User: The target is DNA polymerase III subunit alpha, possibly a single domain of it: MASDLMLHEGKMVRIVADFIADKPVRTKRGDYMKFGTFLDVEGSFIDTVHFPPSLKQYPLNTAGIYLIEGKVVLDFGCPSIEVSWIGRMPLKPDPRSE

The starting nanobody, numbered sequentially along the chain, is: QVQLVESGGRLVQTGGSLRLSCAASGDVDYINRQGWFRQAPGKEREFVAAISSVSGATYYADSVAGRFTISRDNAKNTVALQMNSLKPEDTAIYYCAALSYRNDYRPDLYWGQGTQVTVSS

Predicted complex (target, then binder):
Amino acid sequence: MASDLMLHEGKMVRIVADFIADKPVRTKRGDYMKFGTFLDVEGSFIDTVHFPPSLKQYPLNTAGIYLIEGKVVLDFGCPSIEVSWIGRMPLKPDPRSE
Amino acid sequence: QVQLVESGGRLVQTGGSLRLSCAASGDVDYINRQGWFRQAPGKEREFVAAISSVSGATYYADSVAGRFTISRDNAKNTVALQMNSLKPEDTAIYYCAALSYRNDYRPDLYWGQGTQVTVSS
């Protein structure tokens, strides 16, 4: 649950959530990253950060339900997920070795 | 490269209300969160409230929940803190803060100069 993310600072988590919105920004090097907003099953918002390597491998452009994996960070005491993997459900096999 | 300017701090009676404002300028497109902290004399700076610039989600310290409301005006890059049912223990310098992801994939933290709020008995 999004409300429990504060208890998991620094840990990798997996969460299922509905893609609501993004905010693309250009880094100083000219690459793109995104801030994402998702809605969990209980109706709470989840903020995500998609750095350029992650965004290139896992584009975030399509509405839908996603499985999100990443490290929980606290910014101003507010949780967000630095995304390491994300896939649109129903999932295809994960291209990272399992 | 973000400048933050607070306004609205003043003397107010217990039980009163006050609205603080924080205007952000500079590289504001890279701000992902803004918030308010406060510091009373002889105490450490403490978190008060925050708002996501992406989702609009809000977060509050337990001591102010239900009494304070943070809001954001996207058109003016202005964050406000509406403070109701004020108590003497709310007396502090209130600082606006912003997190920006402009540089090196790490957030940079920016602070305003502070605005004094005094709640009299």

Model: Every structure and outcome here is computed, so each reflects a model's view of the interface rather than a measurement.

User: The first candidate is p.Tyr30Arg/p.Asn32Leu/p.Asn103Asp, in CDR1 and CDR3. The starting design has no reliable placement, so the old contacts are unknown. What happens?

Model: It ranks higher and becomes the running best. Arg30 meets target Val25 and hydrogen-bonds to the Arg26 backbone, Leu32 rests against Phe35 and Asp47, and Asp103 bonds to the Lys28 backbone. Burying leucine against an aromatic ring may help, but the changes share the credit.

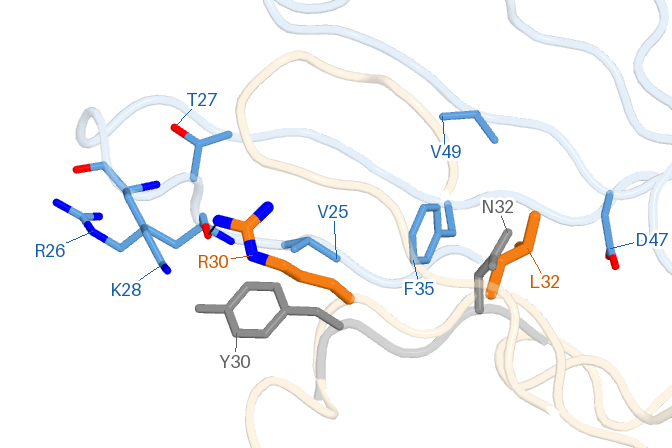
The p.Tyr30Arg/p.Asn32Leu changes near target Val25, Arg26 and Phe35, with old side chains gray, new ones orange and target residues blue. In every panel, a dashed line is a polar contact in that particular model; some don't hold up in repeat predictions, and the text doesn't count them.

User: What about p.Arg30Leu/p.Val54Leu/p.Tyr105Phe? Arg30 holds target Val25 and Arg26, Val54 in CDR2 covers Ala21 to Lys23, Phe35 and Gly36, and Tyr105 touches Met33, Phe51 and Pro52.

Model: The predicted effect is negative. Phe105 keeps those partners and adds Asp31, but Leu30 drops the Arg26 hydrogen bond and Leu54 leaves Ala21 and Asp22. Extra hydrophobicity apparently fails to compensate.

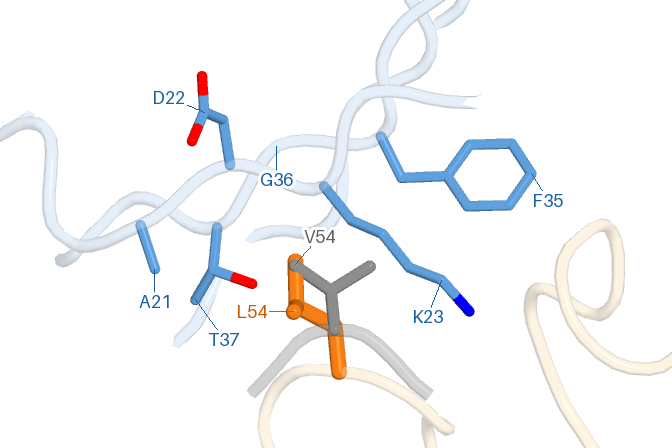
The p.Val54Leu change beside target Lys23, Phe35 and Gly36.

User: And p.Arg33Trp/p.Ser53Asp/p.Ser55Tyr? Arg33 forms a salt bridge with target Asp47, bonds to the Asp75, Cys78 and Pro79 backbones, and touches Phe76. Ser53 grazes Lys23, and Ser55 meets Thr37.

Model: The ranking is about level, so the running best stays. Trp33 loses the polar network, and several binder residues leave target Phe76. Asp53 pairs with Lys23 while Tyr55 spreads over Ile20, Ala21, Thr37 and Phe45, perhaps offsetting the losses.

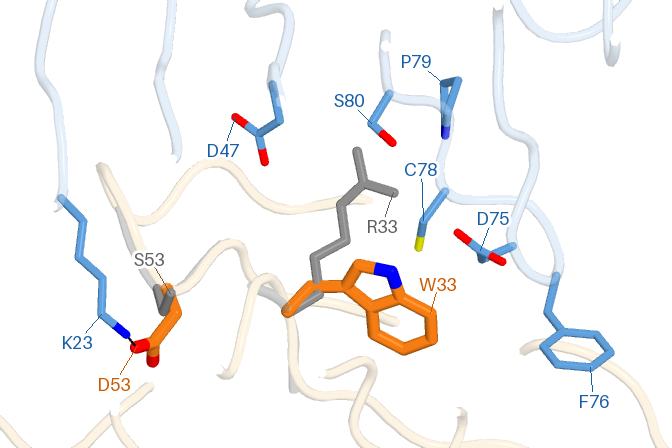
The p.Arg33Trp/p.Ser53Asp changes among target Lys23, Asp47, Asp75 and Cys78.

User: How does p.Asp29Leu/p.Ala57Ile fare? Asp29 makes a backbone hydrogen bond to target Lys23, and Ala57 touches Phe45.

Model: It makes little predicted difference and is not kept. Both contacts persist, and a backbone bond need not depend on the side chain.

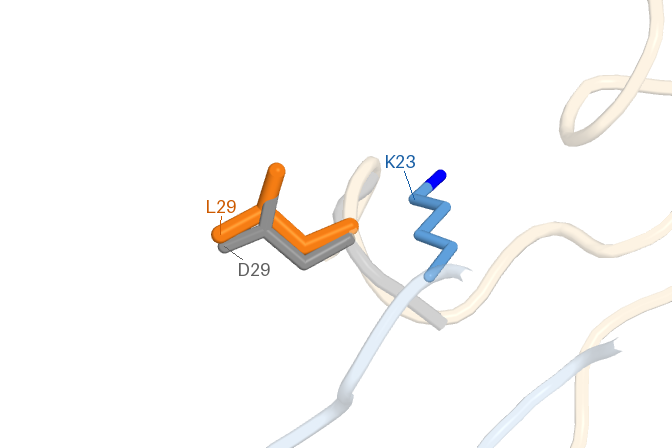
The p.Asp29Leu change near target Lys23.

User: What about p.Val54Asp alone, replacing the valine beside target Lys23 and Phe35?

Model: This ranks lower. Asp54 hydrogen-bonds to target Thr37 but leaves Phe35 and sits near the negative Asp47, so repulsion is a likely cost. Binder Arg33 also loses its bond to Pro79.

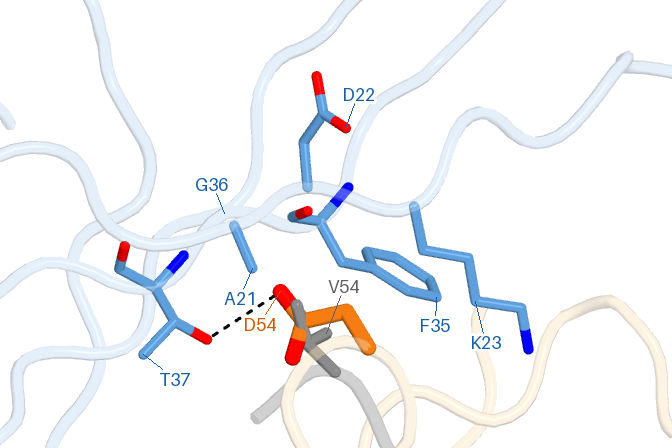
The p.Val54Asp change near target Lys23, Phe35 and Thr37.

User: And p.Arg33Tyr/p.Val54His/p.Tyr101Lys? Arg33 pairs with target Asp47, and Val54 touches Phe35. Tyr101 lies against Met33, Phe35, Val49 and Phe51 and bonds to Glu82.

Model: It comes out far behind, with no dependable docking. Lysine probably suits that hydrophobic patch poorly, and the Arg33 salt bridge goes too, so the cause cannot be separated.

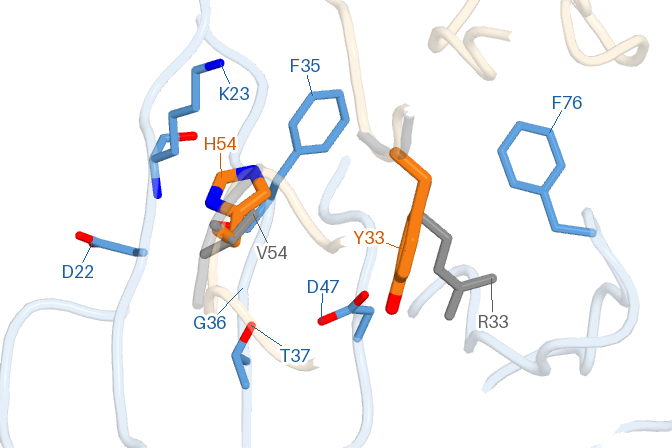
The p.Arg33Tyr/p.Val54His changes laid onto the earlier pose, near target Lys23, Asp47 and Phe76.

User: What does p.Val54Asp/p.Ala57Ile/p.Leu99Ile do? Val54 touches target Lys23 and Phe35, Ala57 meets Phe45, and Leu99 in CDR3 meets Asp75 and Phe76.

Model: It is predicted to stabilize the complex and becomes the running best. The isoleucines keep those partners, while Asp54 now forms a salt bridge with target Lys23. Binder Ser55 gains a bond to Asp47, and Leu32 reaches Val49. Since aspartate alone ranks lower, its value seems to depend on the accompanying changes.

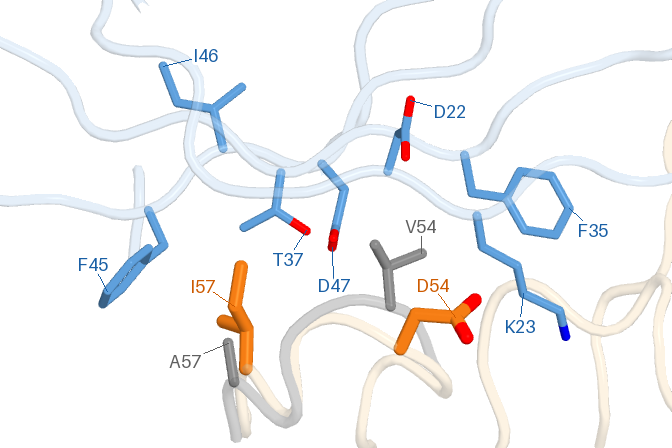
The p.Val54Asp/p.Ala57Ile changes beside target Lys23, Phe45 and Asp47.

User: How about p.Ser55Tyr/p.Ile99Asn/p.Tyr101Phe? Ser55 bonds to target Asp47, Ile99 touches Asp75 and Phe76, and Tyr101 bonds to Glu82.

Model: The predicted effect is strongly negative, and the placement becomes uncertain. Phe101 lacks the hydroxyl for Glu82, and Asn99 puts a polar group by Phe76. Either could matter, as could losing the Ser55 bond.

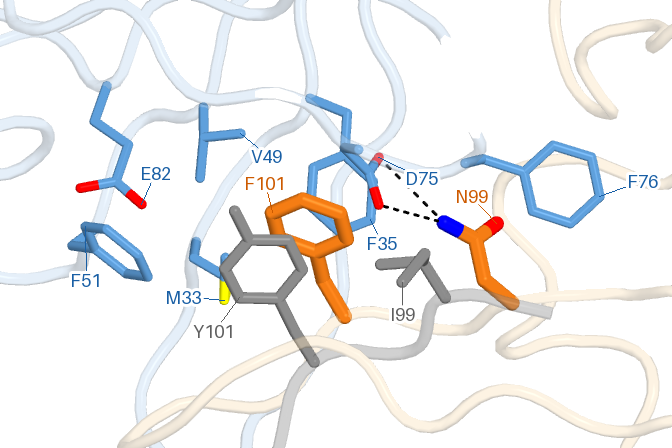
The p.Ile99Asn/p.Tyr101Phe changes near target Phe35, Phe76 and Glu82.

User: And p.Leu32Val/p.Asp54Arg? Leu32 contacts target Phe35 and Val49, and Asp54 pairs with Lys23.

Model: It ranks much lower. The shorter Val32 misses Val49. Arg54 bonds to the Asp22 and Phe35 backbones, but replaces the salt bridge with a positive charge beside Lys23, plausibly a poor trade.

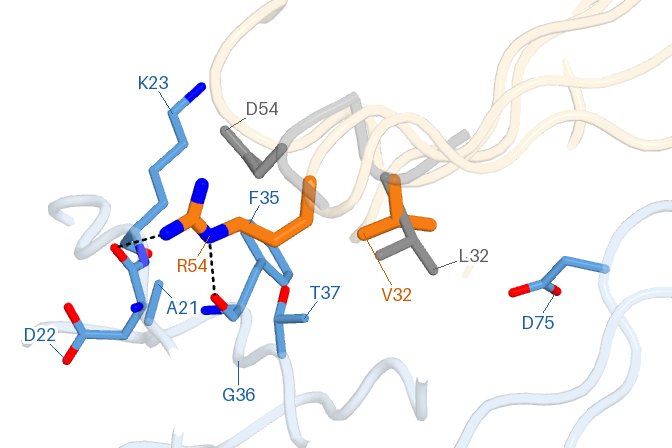
The p.Leu32Val/p.Asp54Arg changes near target Asp22, Lys23 and Phe35.

User: What about p.Ile31Tyr/p.Ser55Arg/p.Tyr59Phe? Ile31 brushes target Phe35, Ser55 meets Thr37 and Asp47, and Tyr59 rests on Cys78 and Pro79.

Model: The candidate falls far behind in the prediction, with no settled binding mode. Larger side chains at 31 and 55 might crowd the interface, though no contacts are available to show it.

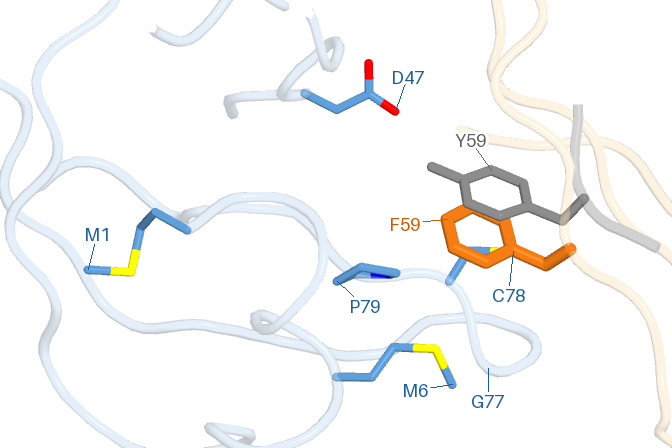
The p.Tyr59Phe change beside target Cys78 and Pro79.

User: How does p.Asp29Glu/p.Ser52Lys fare? Asp29 has its backbone bond to target Lys23, and Ser52 in CDR2 hydrogen-bonds to Asp47.

Model: It is predicted to destabilize the complex greatly, leaving no credible pose. Position 29 has tolerated leucine, so Lys52 is the likelier cause. Despite its complementary charge, it may be too long for the space.

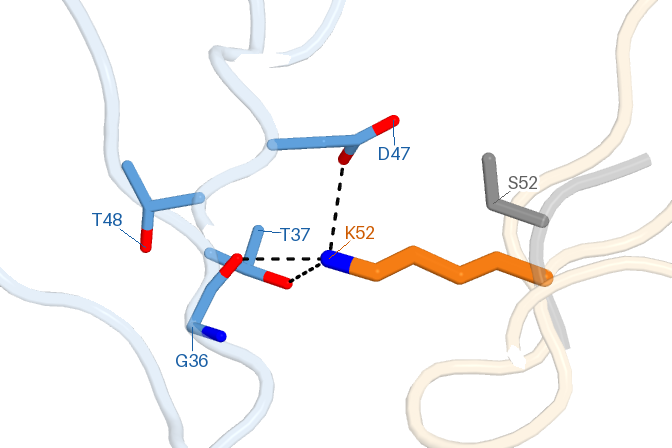
The p.Ser52Lys change near target Thr37 and Asp47.

User: And p.Ile31Ser/p.Leu32Thr/p.Ile57Leu? Ile31 skims target Phe35, Leu32 touches Phe35 and Val49, and Ile57 meets Phe45.

Model: The ranking drops sharply, and the model cannot place the binder reliably. Small polar residues at 31 and 32 probably remove hydrophobic cover from Phe35, though Leu57 may contribute.

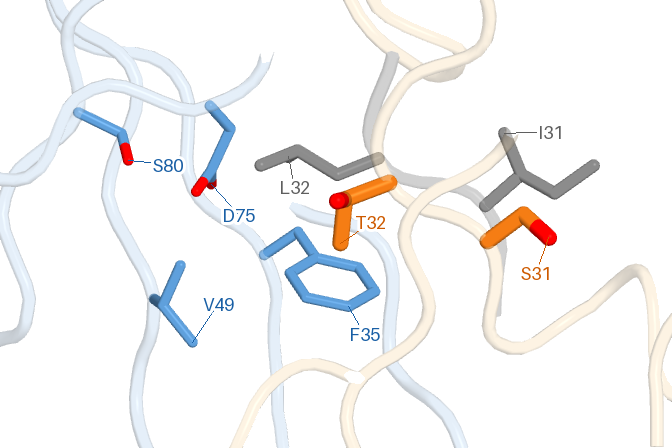
The p.Ile31Ser/p.Leu32Thr changes near target Phe35 and Val49.

User: What about p.Leu109Thr? Leu109 in CDR3 contacts target Phe76.

Model: The predicted effect is positive, making this the running best. Thr109 still touches Phe76. The gain belongs to this change, but the contacts do not explain it.

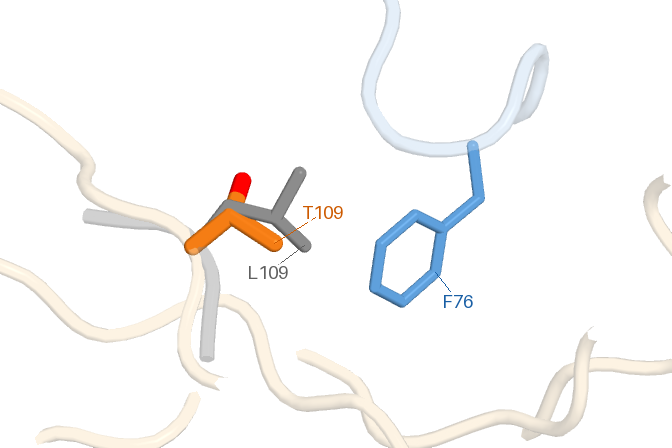
The p.Leu109Thr change beside target Phe76.

User: And p.Leu32Tyr/p.Asp54Val/p.Ile99Leu? Leu32 touches target Phe35 and Val49, Asp54 pairs with Lys23, and Ile99 meets Asp75 and Phe76.

Model: It comes out behind. Leu99 keeps its partners, and Tyr32 bonds to target Asp75 but leaves Val49. Val54 gives up the salt bridge, binder Arg33 loses its bond to Asp75, and Tyr101 loses its bond to Glu82. Those losses probably outweigh the new bond.

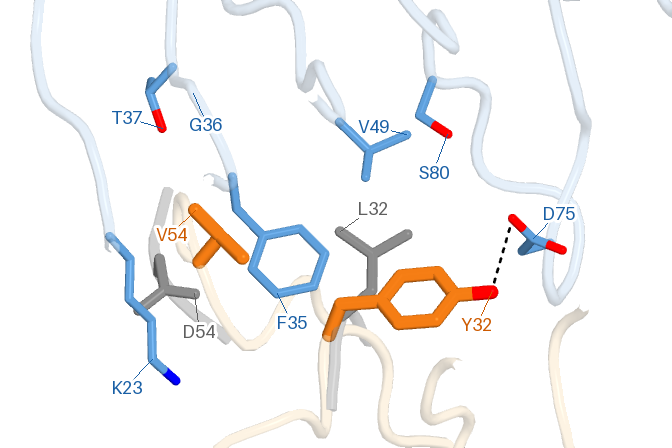
The p.Leu32Tyr/p.Asp54Val changes among target Lys23, Phe35 and Asp75.

User: How about p.Leu32Ile/p.Ala98Ser? Leu32 sits against target Phe35 and Val49, and Ala98 lightly touches Phe76.

Model: This ranks lower. Ser98 stays marginal, while Ile32 only grazes Phe35, Val49 and Ser80. Leucine's shape may fit better, although neither change is isolated.

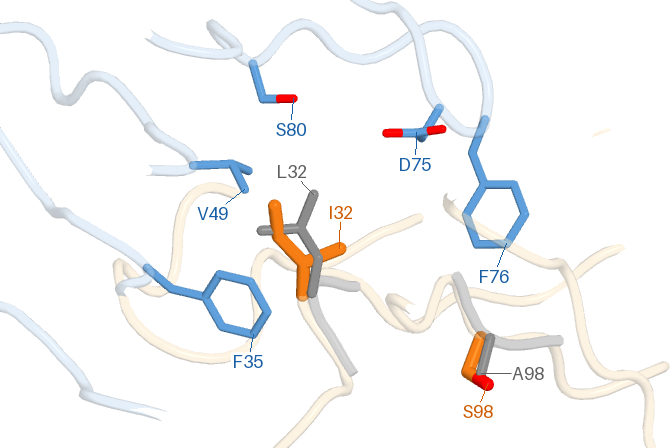
The p.Leu32Ile/p.Ala98Ser changes near target Phe35, Val49 and Phe76.

User: What does p.Ile57Val/p.Tyr59Phe/p.Asp103Glu do? Ile57 meets target Phe45, Tyr59 meets Cys78 and Pro79, and Asp103 bonds to the Lys28 backbone.

Model: The predicted effect is neutral, so the running best stands. All these contacts survive, suggesting room for conservative swaps here.

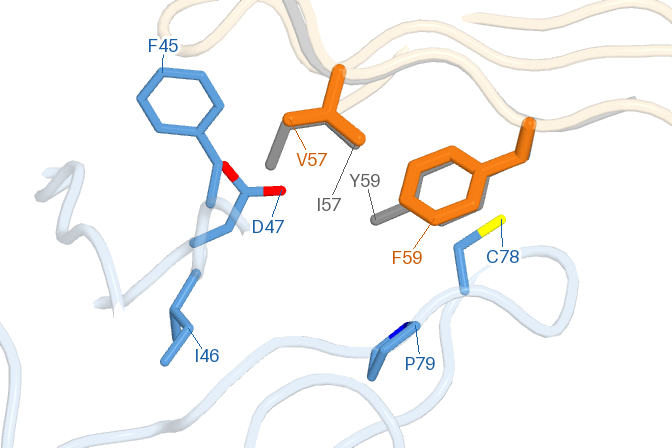
The p.Ile57Val/p.Tyr59Phe changes beside target Phe45, Cys78 and Pro79.

User: And p.Asp29Leu/p.Tyr59His? Asp29 bonds through its backbone to target Lys23, and Tyr59 covers Cys78 and Pro79.

Model: It comes out ahead and is the new running best. Leu29 keeps the bond, and His59 retains only Cys78. Binder Ala50 gains target Phe76, while Tyr105 leaves Met33. These shifts offer no clear explanation.

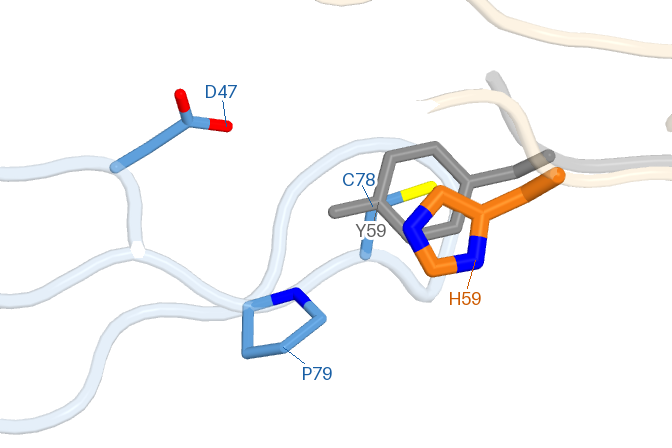
The p.Tyr59His change near target Cys78 and Pro79.

User: What about p.Ser100Ala/p.Arg102Gly? Neither CDR3 residue has a consistent target contact.

Model: It ranks higher and is carried forward. Ala100 still lacks a steady partner, and Gly102 just brushes target Met33. Elsewhere, binder Asp103 reaches Thr27, Tyr105 reaches Pro53, and Ile31 gains a backbone bond to Lys23. Smaller residues may let the loop settle closer.

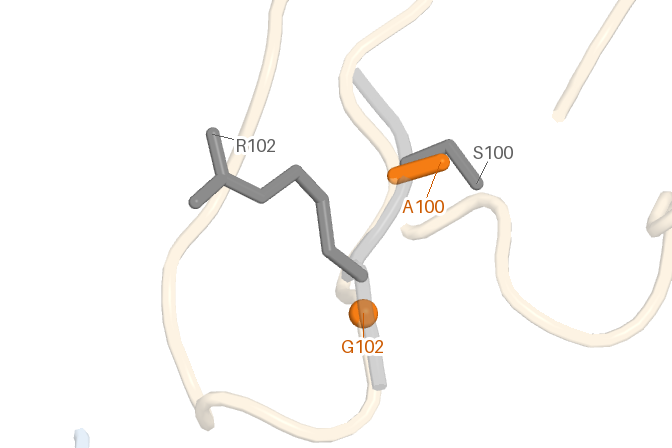
The p.Ser100Ala/p.Arg102Gly changes, with no target residue close enough to draw.

User: Which design is best overall?

Model: That last candidate, which ranks far above the start and has a confidently predicted interface: QVQLVESGGRLVQTGGSLRLSCAASGDVLRILRQGWFRQAPGKEREFVAAISSDSGITHYADSVAGRFTISRDNAKNTVALQMNSLKPEDTAIYYCAAIAYGDDYRPDTYWGQGTQVTVSS

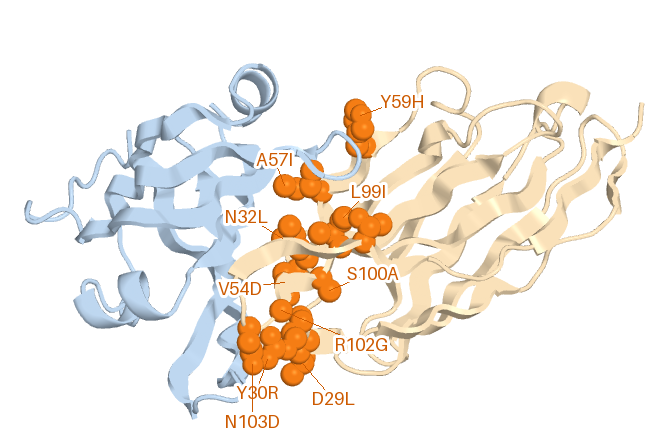
The final complex, with the target pale blue, the binder pale orange and side chains that differ from the start as orange spheres.

User: What does this target want from a binder?

Model: The predictions favor hydrophobic cover on two patches. Target Phe35 takes binder Leu32 and Tyr101, whose hydroxyl also reaches Glu82, with Tyr105 on neighboring Phe51. Target Phe76 is surrounded by binder Phe37, Phe47, Ala50, Ala97, Ile99 and Thr109.

They also favor well-placed polar partners. Target Asp47 takes binder Arg33 and the small hydroxyls of Ser52 and Ser55. Target Lys23 pairs with binder Asp54, which helps only in combination, while binder Arg30 and Asp103 hold the Arg26 and Lys28 backbones. Small residues suit binder positions 100 and 102, and 29, 57 and 59 tolerate some variation.

The predictions argue against replacing Leu32 or Tyr101, putting long positive side chains at 52, 54 or 55, or making 99 polar. Those warnings come from combined changes, so each is an inference.